Antibody Fv variants against the acid stress protein IbaG

The target is the bacterial acid stress protein IbaG.

Target sequence: MAMESGEIVRLIQESIPDADVRIDDLKGDGDHYAAHVLSASFRGKSRIQQHQMVYKALKGRMGDQLHALALKTDVPAEN

Starting Fv, numbered sequentially along each chain: VH: EVTLKESGPALVKPTQTLTLTCTFSGFSMSTDPVQVGWIRQPPGKALEWLANIDDKDEKYYNPSLKNRLTISKDTSKNQVVLTMTNMDPVDTATYYCARFDFQGTVVWGQGTMVTVSS VL: DIQMTQSPSSLSASVGDRVTITCLASEDIDGFLAWYQQKPGKAPKLLIYAADTLDSGVPSRFSGSGSGTDYTLTISSLQPEDFATYYCQQQYSIPLTFGGGTKVEIK

The two are predicted to dock like this:
């Protein structure tokens, strides 16, 4: 079964509680998502380390489907 | 299959600049979310991370050496290059290239021994 | 910087023994830890990543465990080919740092 976008957001926020997650279904197929994750927890980490944190949050539930998740990570601005 | 191979001089004189090239296959830094970097090991001693470069050309340096290190890549040639200035006999080590992926796996090259001596 | 303290620095054991190596991080690294095996004259080889996940082709006698700051590599039944130096490495933050190594020798 494909994973709903709400489940993706929930899993990420469960593992990275301060994360701001934006999910786009790439043209309505339910199988291809773009995710943009912002977290202060990414500060001091390389981009690949940030991606590893998101991957860990998904706990392998998206197995082969992780190749269909376009991931972008950022550190929020200090205010 | 991912492979990496280091090339460069085996002998460098003190004060000279070392240039090492890592040539890799089995992945592409134009399409894959990866880092390629360098780790060294003095004879009989522990491993020390030097620098990484990622597929978006972001560069990360060991702060203890950052004024001496420059890392770059040529994505079309599948190459990553490290330069290290002002070499000293204490920099004598085996230098390894390695690829880091976002799952946490690491693939190492075979290493190249660099001796710094008059 | 996150310091990685490995213990013991060396050990001697017999074939068939259970061997345990520990790695202590100076701060919580959230399971972003790798274990490597290195034989003399060879490059390090990845054994375990993400604290507890075996790399492809690694024998099942190797296992990793731990969380937070405390991590363990276990060899359930030491084999003659397991003579090597073992290193941990944190992949949680820059700079990436390694433990000092544990040399495993046969008795």
């Amino acid at each position: 079964m494909a994973m709903e976008s709400g489940e993706i957001v929930r899993l990420i926020q469960e593992s990275i509680p301060d994360a701001d997650v934006r999910i786009d279904d790439l043209k309505g197929d339910g199988d291809h998502y773009a995710a943009h994750v912002l977290s202060a927890s990414f500060r001091g980490k390389s981009r690949i380390q940030q991606h590893q944190m998101v991957y860990k949050a998904l706990k392998g539930r998206m197995g082969d489907q992780l190749h269909a998740l376009a991931l972008k990570t950022d550190v929020p601005a200090e205010n | 299959e991912v492979t990496l191979k280091e090339s460069g001089p085996a002998l460098v004189k003190p004060t000279q600049t070392l240039t090492l090239t890592c040539t890799f296959s089995g992945f592409s830094m134009s399409t894959d979310p990866v880092q390629v970097g360098w780790i060294r090991q003095p004879p009989g001693k522990a491993l020390e991370w030097l620098a990484n470069i990622d597929d978006k050309d972001e560069k990360y340096y060991n702060p203890s050496l950052k004024n001496r290190l420059t890392i770059s890549k040529d994505t079309s040639k599948n190459q990553v290059v490290l330069t290290m200035t002002n070499m000293d006999p204490v920099d004598t080590a085996t230098y390894y290239c390695a690829r880091f992926d976002f799952q946490g796996t690491v693939v190492w090259g075979q290493g190249t021994m660099v001796t710094v001596s008059s | 910087d996150i310091q990685m303290t490995q213990s013991p620095s060396s050990l001697s054991a017999s074939v068939g023994d259970r061997v345990t190596i520990t790695c202590l991080a100076s701060e919580d690294i959230d399971g972003f830890l790798a274990w490597y095996q290195q034989k003399p004259g060879k490059a390090p080889k990845l054994l375990i990543y993400a604290a507890d996940t075996l790399d492809s082709g690694v024998p099942s006698r190797f296992s990793g465990s731990g969380s937070g700051t405390d991590y363990t590599l276990t060899i359930s039944s030491l084999q003659p080919e397991d003579f090597a130096t073992y290193y941990c490495q944190q992949q949680y933050s820059i700079p990436l740092t390694f433990g000092g190594g544990t040399k495993v020798e046969i008795k």

All structures and binding outcomes below are computational predictions, and none has been measured.

The first candidate, heavy-chain P33->I, leaves predicted binding unchanged. In CDR-H1, the proline only grazes target I48, and the isoleucine makes similarly marginal contact with target R47 and I48. The starting design remains the running best.

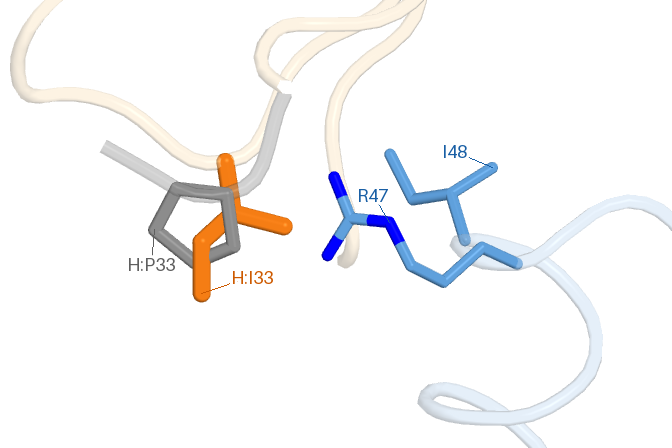
Heavy-chain P33->I beside target R47 and I48, with the old side chain in gray, the new one in orange and target residues in blue. Throughout, dashed lines are the polar contacts of just the one model drawn; the text counts only contacts that most of the models share.

Heavy-chain P33->I + V34->Q improves predicted binding and becomes the running best. Heavy-chain I33 now packs against target I48, while position 34 goes from brushing I48 to having no steady contact. Since P33->I alone makes no difference, Q34 appears to help indirectly in this background, perhaps by settling the loop so that the two isoleucines meet.

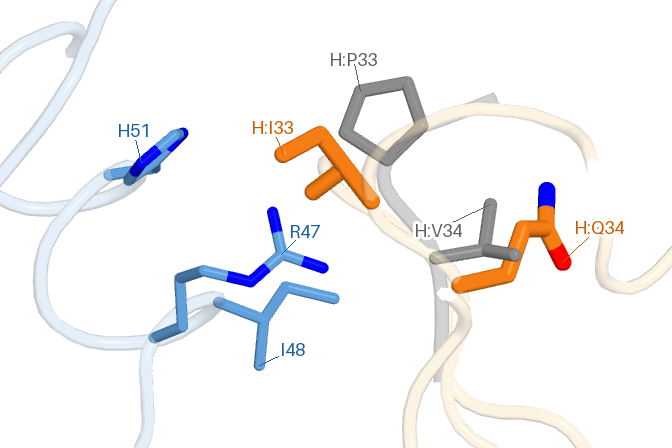
Heavy-chain P33->I + V34->Q with target R47, I48 and H51.

Light-chain F32->E is predicted to be severely damaging and is not kept. The CDR-L1 phenylalanine lies against target Q52, M53 and K56, whereas the glutamate variant cannot be placed reliably on the target. The ring probably supplies a broad nonpolar surface for the methionine and the aliphatic parts of its neighbours, which a carboxylate cannot replace even with a lysine nearby.

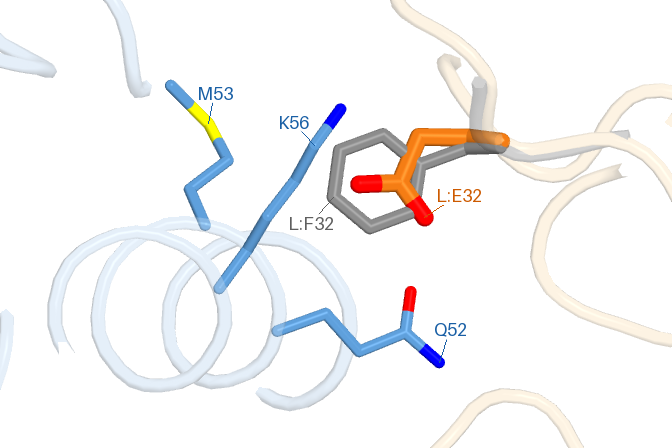
Light-chain F32->E with target Q52, M53 and K56.

Heavy-chain Y60->H + F102->Y is predicted to be tolerated, without displacing the running best. In CDR-H2, histidine keeps the tyrosine's packing against target S46 but loses its hydrogen bond to the target R47 backbone. Heavy-chain E58 gains a bond to that backbone, which may compensate. In CDR-H3, Y102 still rests on target Y55 but lacks the hydrogen bond that the F102 backbone makes to target Q52.

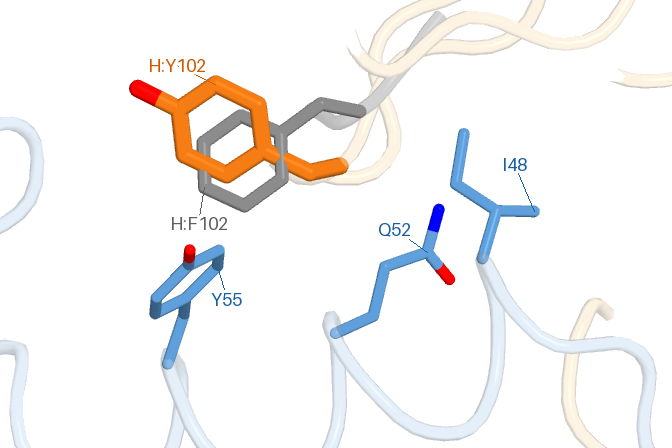
Heavy-chain F102->Y with target I48, Q52 and Y55.

With heavy-chain I33->L, predicted binding is unchanged, and I33 stays. Leucine retains the contact with target I48 and also reaches target H51 and Y55. The wider contact brings no evident benefit, suggesting that either aliphatic side chain serves here.

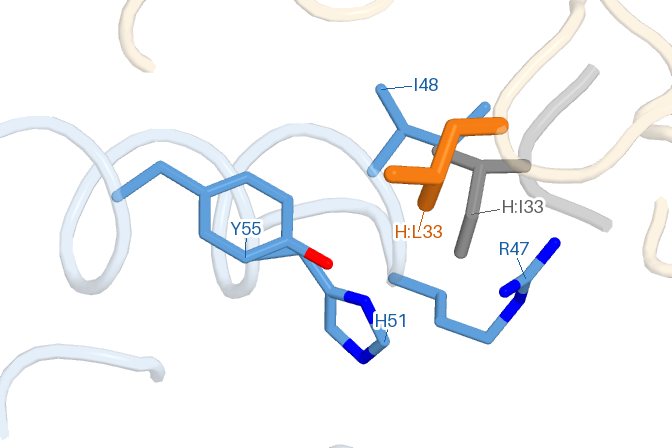
Heavy-chain I33->L with target R47, I48, H51 and Y55.

Heavy-chain Q35->E is predicted to strengthen binding and is carried forward. Both residues at this CDR-H1 position form a hydrogen bond to target S46 and pack against target I48, so the contacts do not explain the gain. A plausible cause is electrostatic: glutamate keeps nearly the same shape while adding negative charge near a target segment that carries K45 and R47.

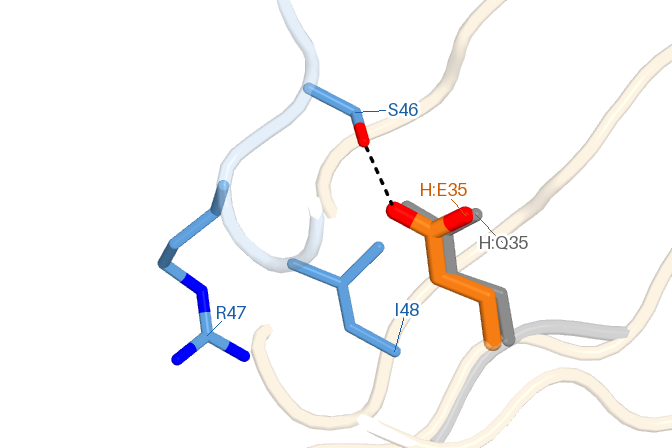
Heavy-chain Q35->E with target S46, R47 and I48.

Heavy-chain Y60->D + G104->N scores below the running best and is dropped. The short aspartate scarcely reaches target S46 and loses the bond to the target R47 backbone. N104 packs and hydrogen-bonds with target Q52, which the glycine only skims. Elsewhere, heavy-chain E58 gains packing against target R47, and heavy-chain F102 loses it against target I48. The loss of the tyrosine may outweigh the new contacts, although this candidate does not separate the two mutations.

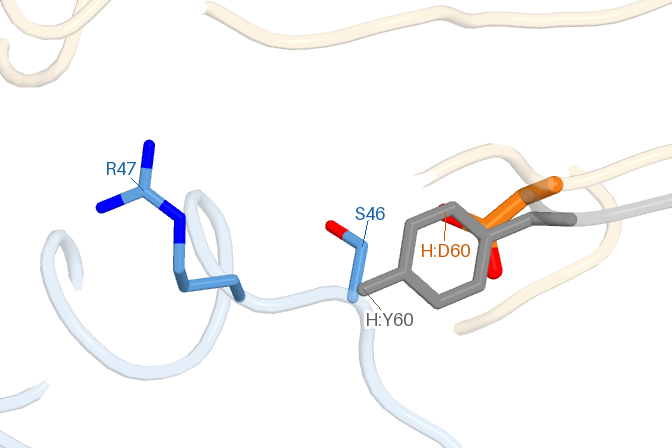
Heavy-chain Y60->D with target S46 and R47.

Heavy-chain Y60->F reduces predicted binding, so tyrosine is retained. The ring still sits against target S46, but without a hydroxyl it cannot bond to the target R47 backbone. Packing is also lost between heavy-chain F102 and target I48, and between light-chain I94 and target S46. Because only the hydroxyl is removed, its hydrogen bond probably helps seat the Fv. This fits the tolerated H60 candidate, in which heavy-chain E58 supplies a substitute bond.

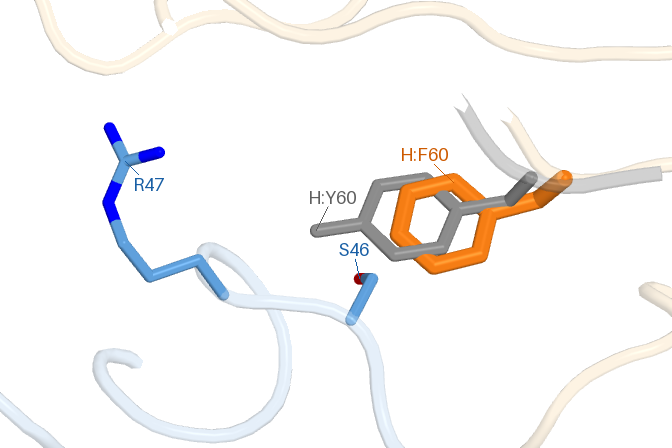
Heavy-chain Y60->F with target S46 and R47.

Heavy-chain Q34->V + light-chain S93->G scores level with the running best and is not adopted. In CDR-L3, S93 has only glancing contact with target G44, K45 and Q49, whereas the glycine backbone forms a hydrogen bond to Q49. Heavy-chain position 34 stays at the fringe of target I48, but heavy-chain I33 and F102 both stop packing against that residue. The gain and losses may cancel, or each may matter little.

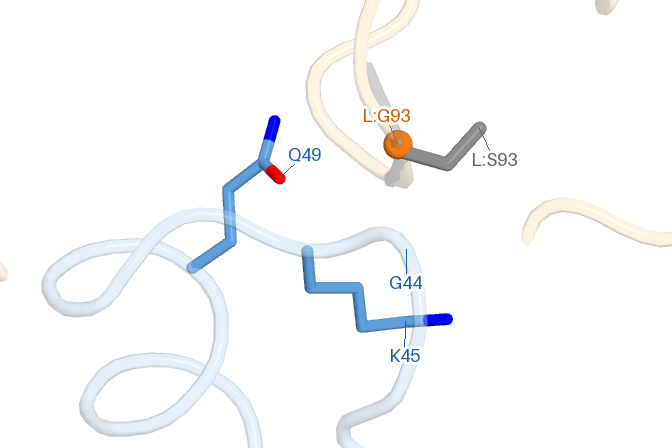
Light-chain S93->G with target G44, K45 and Q49.

With heavy-chain F102->L + light-chain Q91->L, the modelled interface improves, and this candidate becomes the running best. Heavy-chain F102 packs against target I48 and Y55, while L102 lies against H51, Q52 and Y55 and keeps its backbone bond to Q52. Light-chain position 91 bonds to target Q49 through its backbone with either side chain. Leucine at 102 may fit this helical face better than a flat ring, but the gain cannot be assigned to either mutation alone.

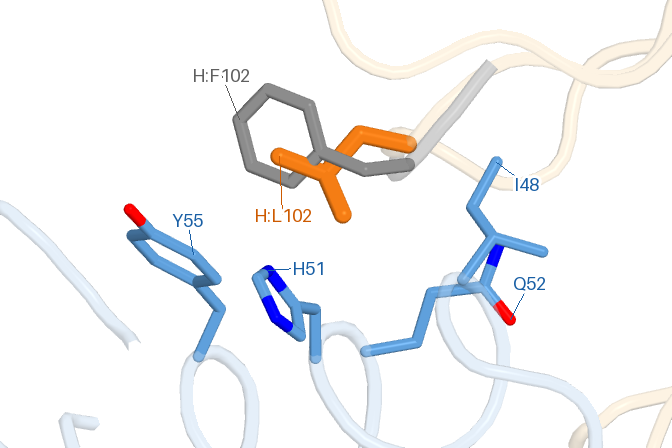
Heavy-chain F102->L with target I48, H51, Q52 and Y55.

Light-chain I94->A is predicted to weaken binding and is discarded. The CDR-L3 isoleucine packs against target S46 and shares a backbone-to-backbone hydrogen bond with target G44. Alanine loses both and merely brushes target Q49. The backbone bonds from heavy-chain L102 to target Q52 and from light-chain L91 to target Q49 also disappear, although heavy-chain I33 gains packing against target R47. The bulk of I94 seems to hold the loops where their backbones can engage the target.

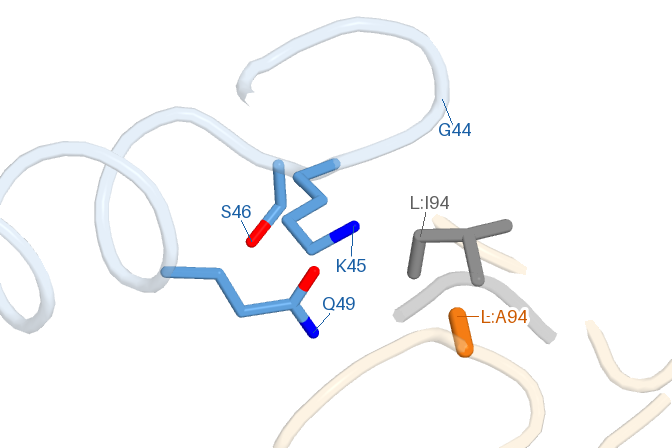
Light-chain I94->A with target G44, K45, S46 and Q49.

Heavy-chain K56->E + light-chain S93->N is predicted to be neutral, and neither mutation is kept. Heavy-chain E56 preserves the lysine's packing against target R47 and adds a salt bridge, while light-chain N93 turns a marginal contact with target K45 into a hydrogen bond. Heavy-chain D54 and D55 already pair with R47, so another acid may add little. New polar contacts may also do no more than repay the cost of displacing water.

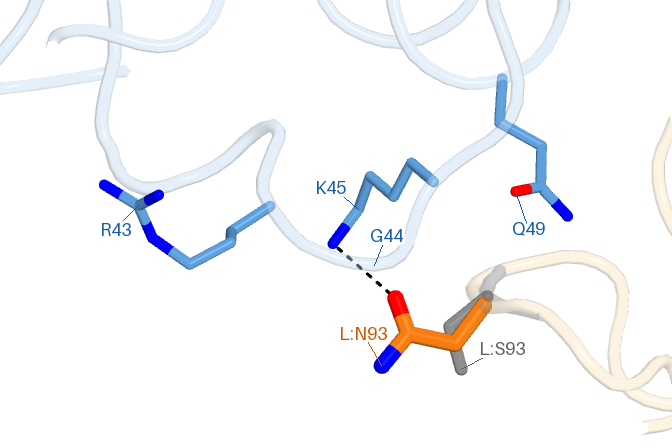
Light-chain S93->N with target R43, G44, K45 and Q49.

Light-chain D30->Q leaves predicted binding unchanged, and the running best stands. The CDR-L1 aspartate engages target K56 through a salt bridge and a hydrogen bond from its own backbone, whereas glutamine only skims target M53 and K56. These polar contacts appear dispensable, possibly because water competes well for them.

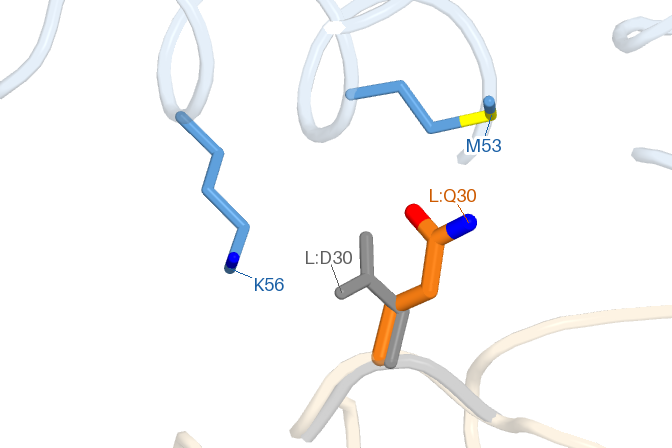
Light-chain D30->Q with target M53 and K56.

Heavy-chain Q34->V alone is predicted to be tolerated, though Q34 is retained. Both residues have little contact with target I48. With valine, heavy-chain I33 loses its packing against target H51, and heavy-chain L102 against target Q52. Position 34 again seems to influence how other residues sit, but the earlier advantage of glutamine is not apparent in this background.

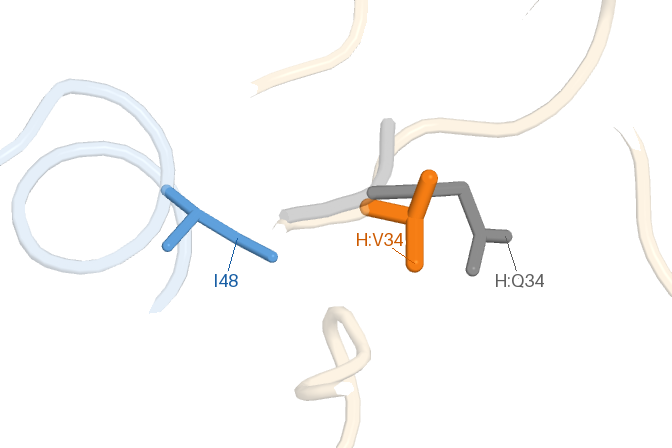
Heavy-chain Q34->V with target I48.

With heavy-chain E35->Q, the modelled interface deteriorates, so E35 stays. Glutamine keeps the hydrogen bond to target S46 and the packing against I48. However, heavy-chain L102 no longer packs against target Q52, light-chain L91 loses its backbone bond to target Q49, and light-chain I94 stops packing against target S46. Glutamate thus scores above glutamine in two backgrounds, consistent with a benefit from its charge.

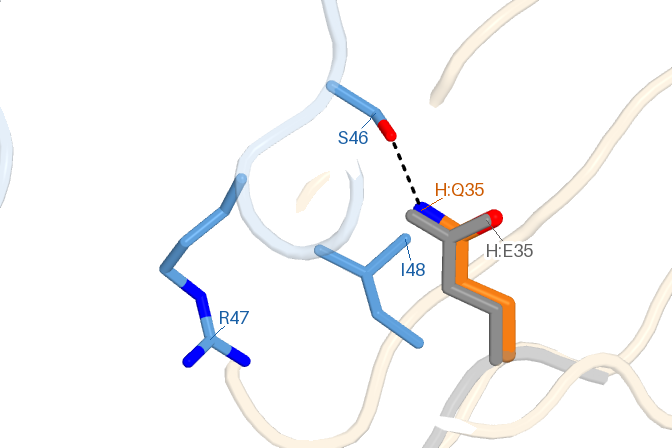
Heavy-chain E35->Q with target S46, R47 and I48.

The best design overall carries heavy-chain P33->I + V34->Q + Q35->E + F102->L and light-chain Q91->L. It scores far above the starting design, and its interface is predicted with confidence.

Final Fv: VH: EVTLKESGPALVKPTQTLTLTCTFSGFSMSTDIQEVGWIRQPPGKALEWLANIDDKDEKYYNPSLKNRLTISKDTSKNQVVLTMTNMDPVDTATYYCARFDLQGTVVWGQGTMVTVSS VL: DIQMTQSPSSLSASVGDRVTITCLASEDIDGFLAWYQQKPGKAPKLLIYAADTLDSGVPSRFSGSGSGTDYTLTISSLQPEDFATYYCQQLYSIPLTFGGGTKVEIK

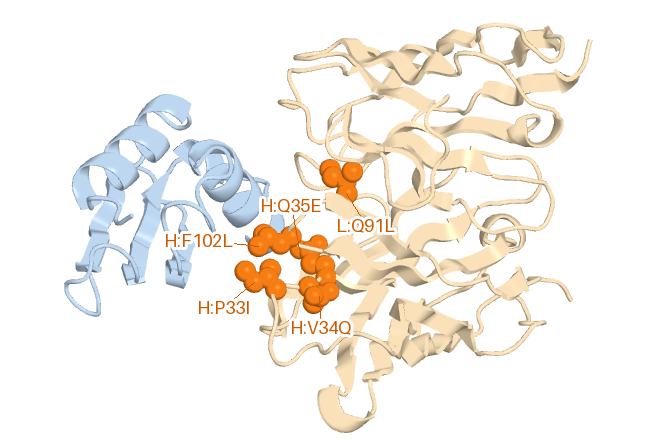
The final complex, with the target in pale blue, the Fv in pale orange and side chains that differ from the start as orange spheres.

The predictions favor a binder that covers the IbaG loop from G44 to S46 and the helical face from R47 to K56. Near the start of the helix, they favor glutamate at heavy-chain 35 and tyrosine at heavy-chain 60, whose hydroxyl reaches the target R47 backbone. Heavy-chain D54 and D55 pair with the R47 side chain, heavy-chain D101 bonds through its backbone to target Q52, and light-chain Y92 lies against target K45, although none of these four is varied. Nonpolar side chains are favored over much of the remaining site: an aromatic ring at light-chain 32 against target Q52, M53 and K56, isoleucine at light-chain 94 against target S46, and isoleucine or leucine at heavy-chain 33 against target I48. Leucines at heavy-chain 102 and light-chain 91 are favored as a pair.

The predictions disfavor an acid at light-chain 32 most strongly, and also disfavor truncating light-chain I94, removing the hydroxyl of heavy-chain Y60 and neutralizing heavy-chain E35. Adding polar contacts at heavy-chain 56 and light-chain 93, or removing them at light-chain 30, makes little difference to predicted binding.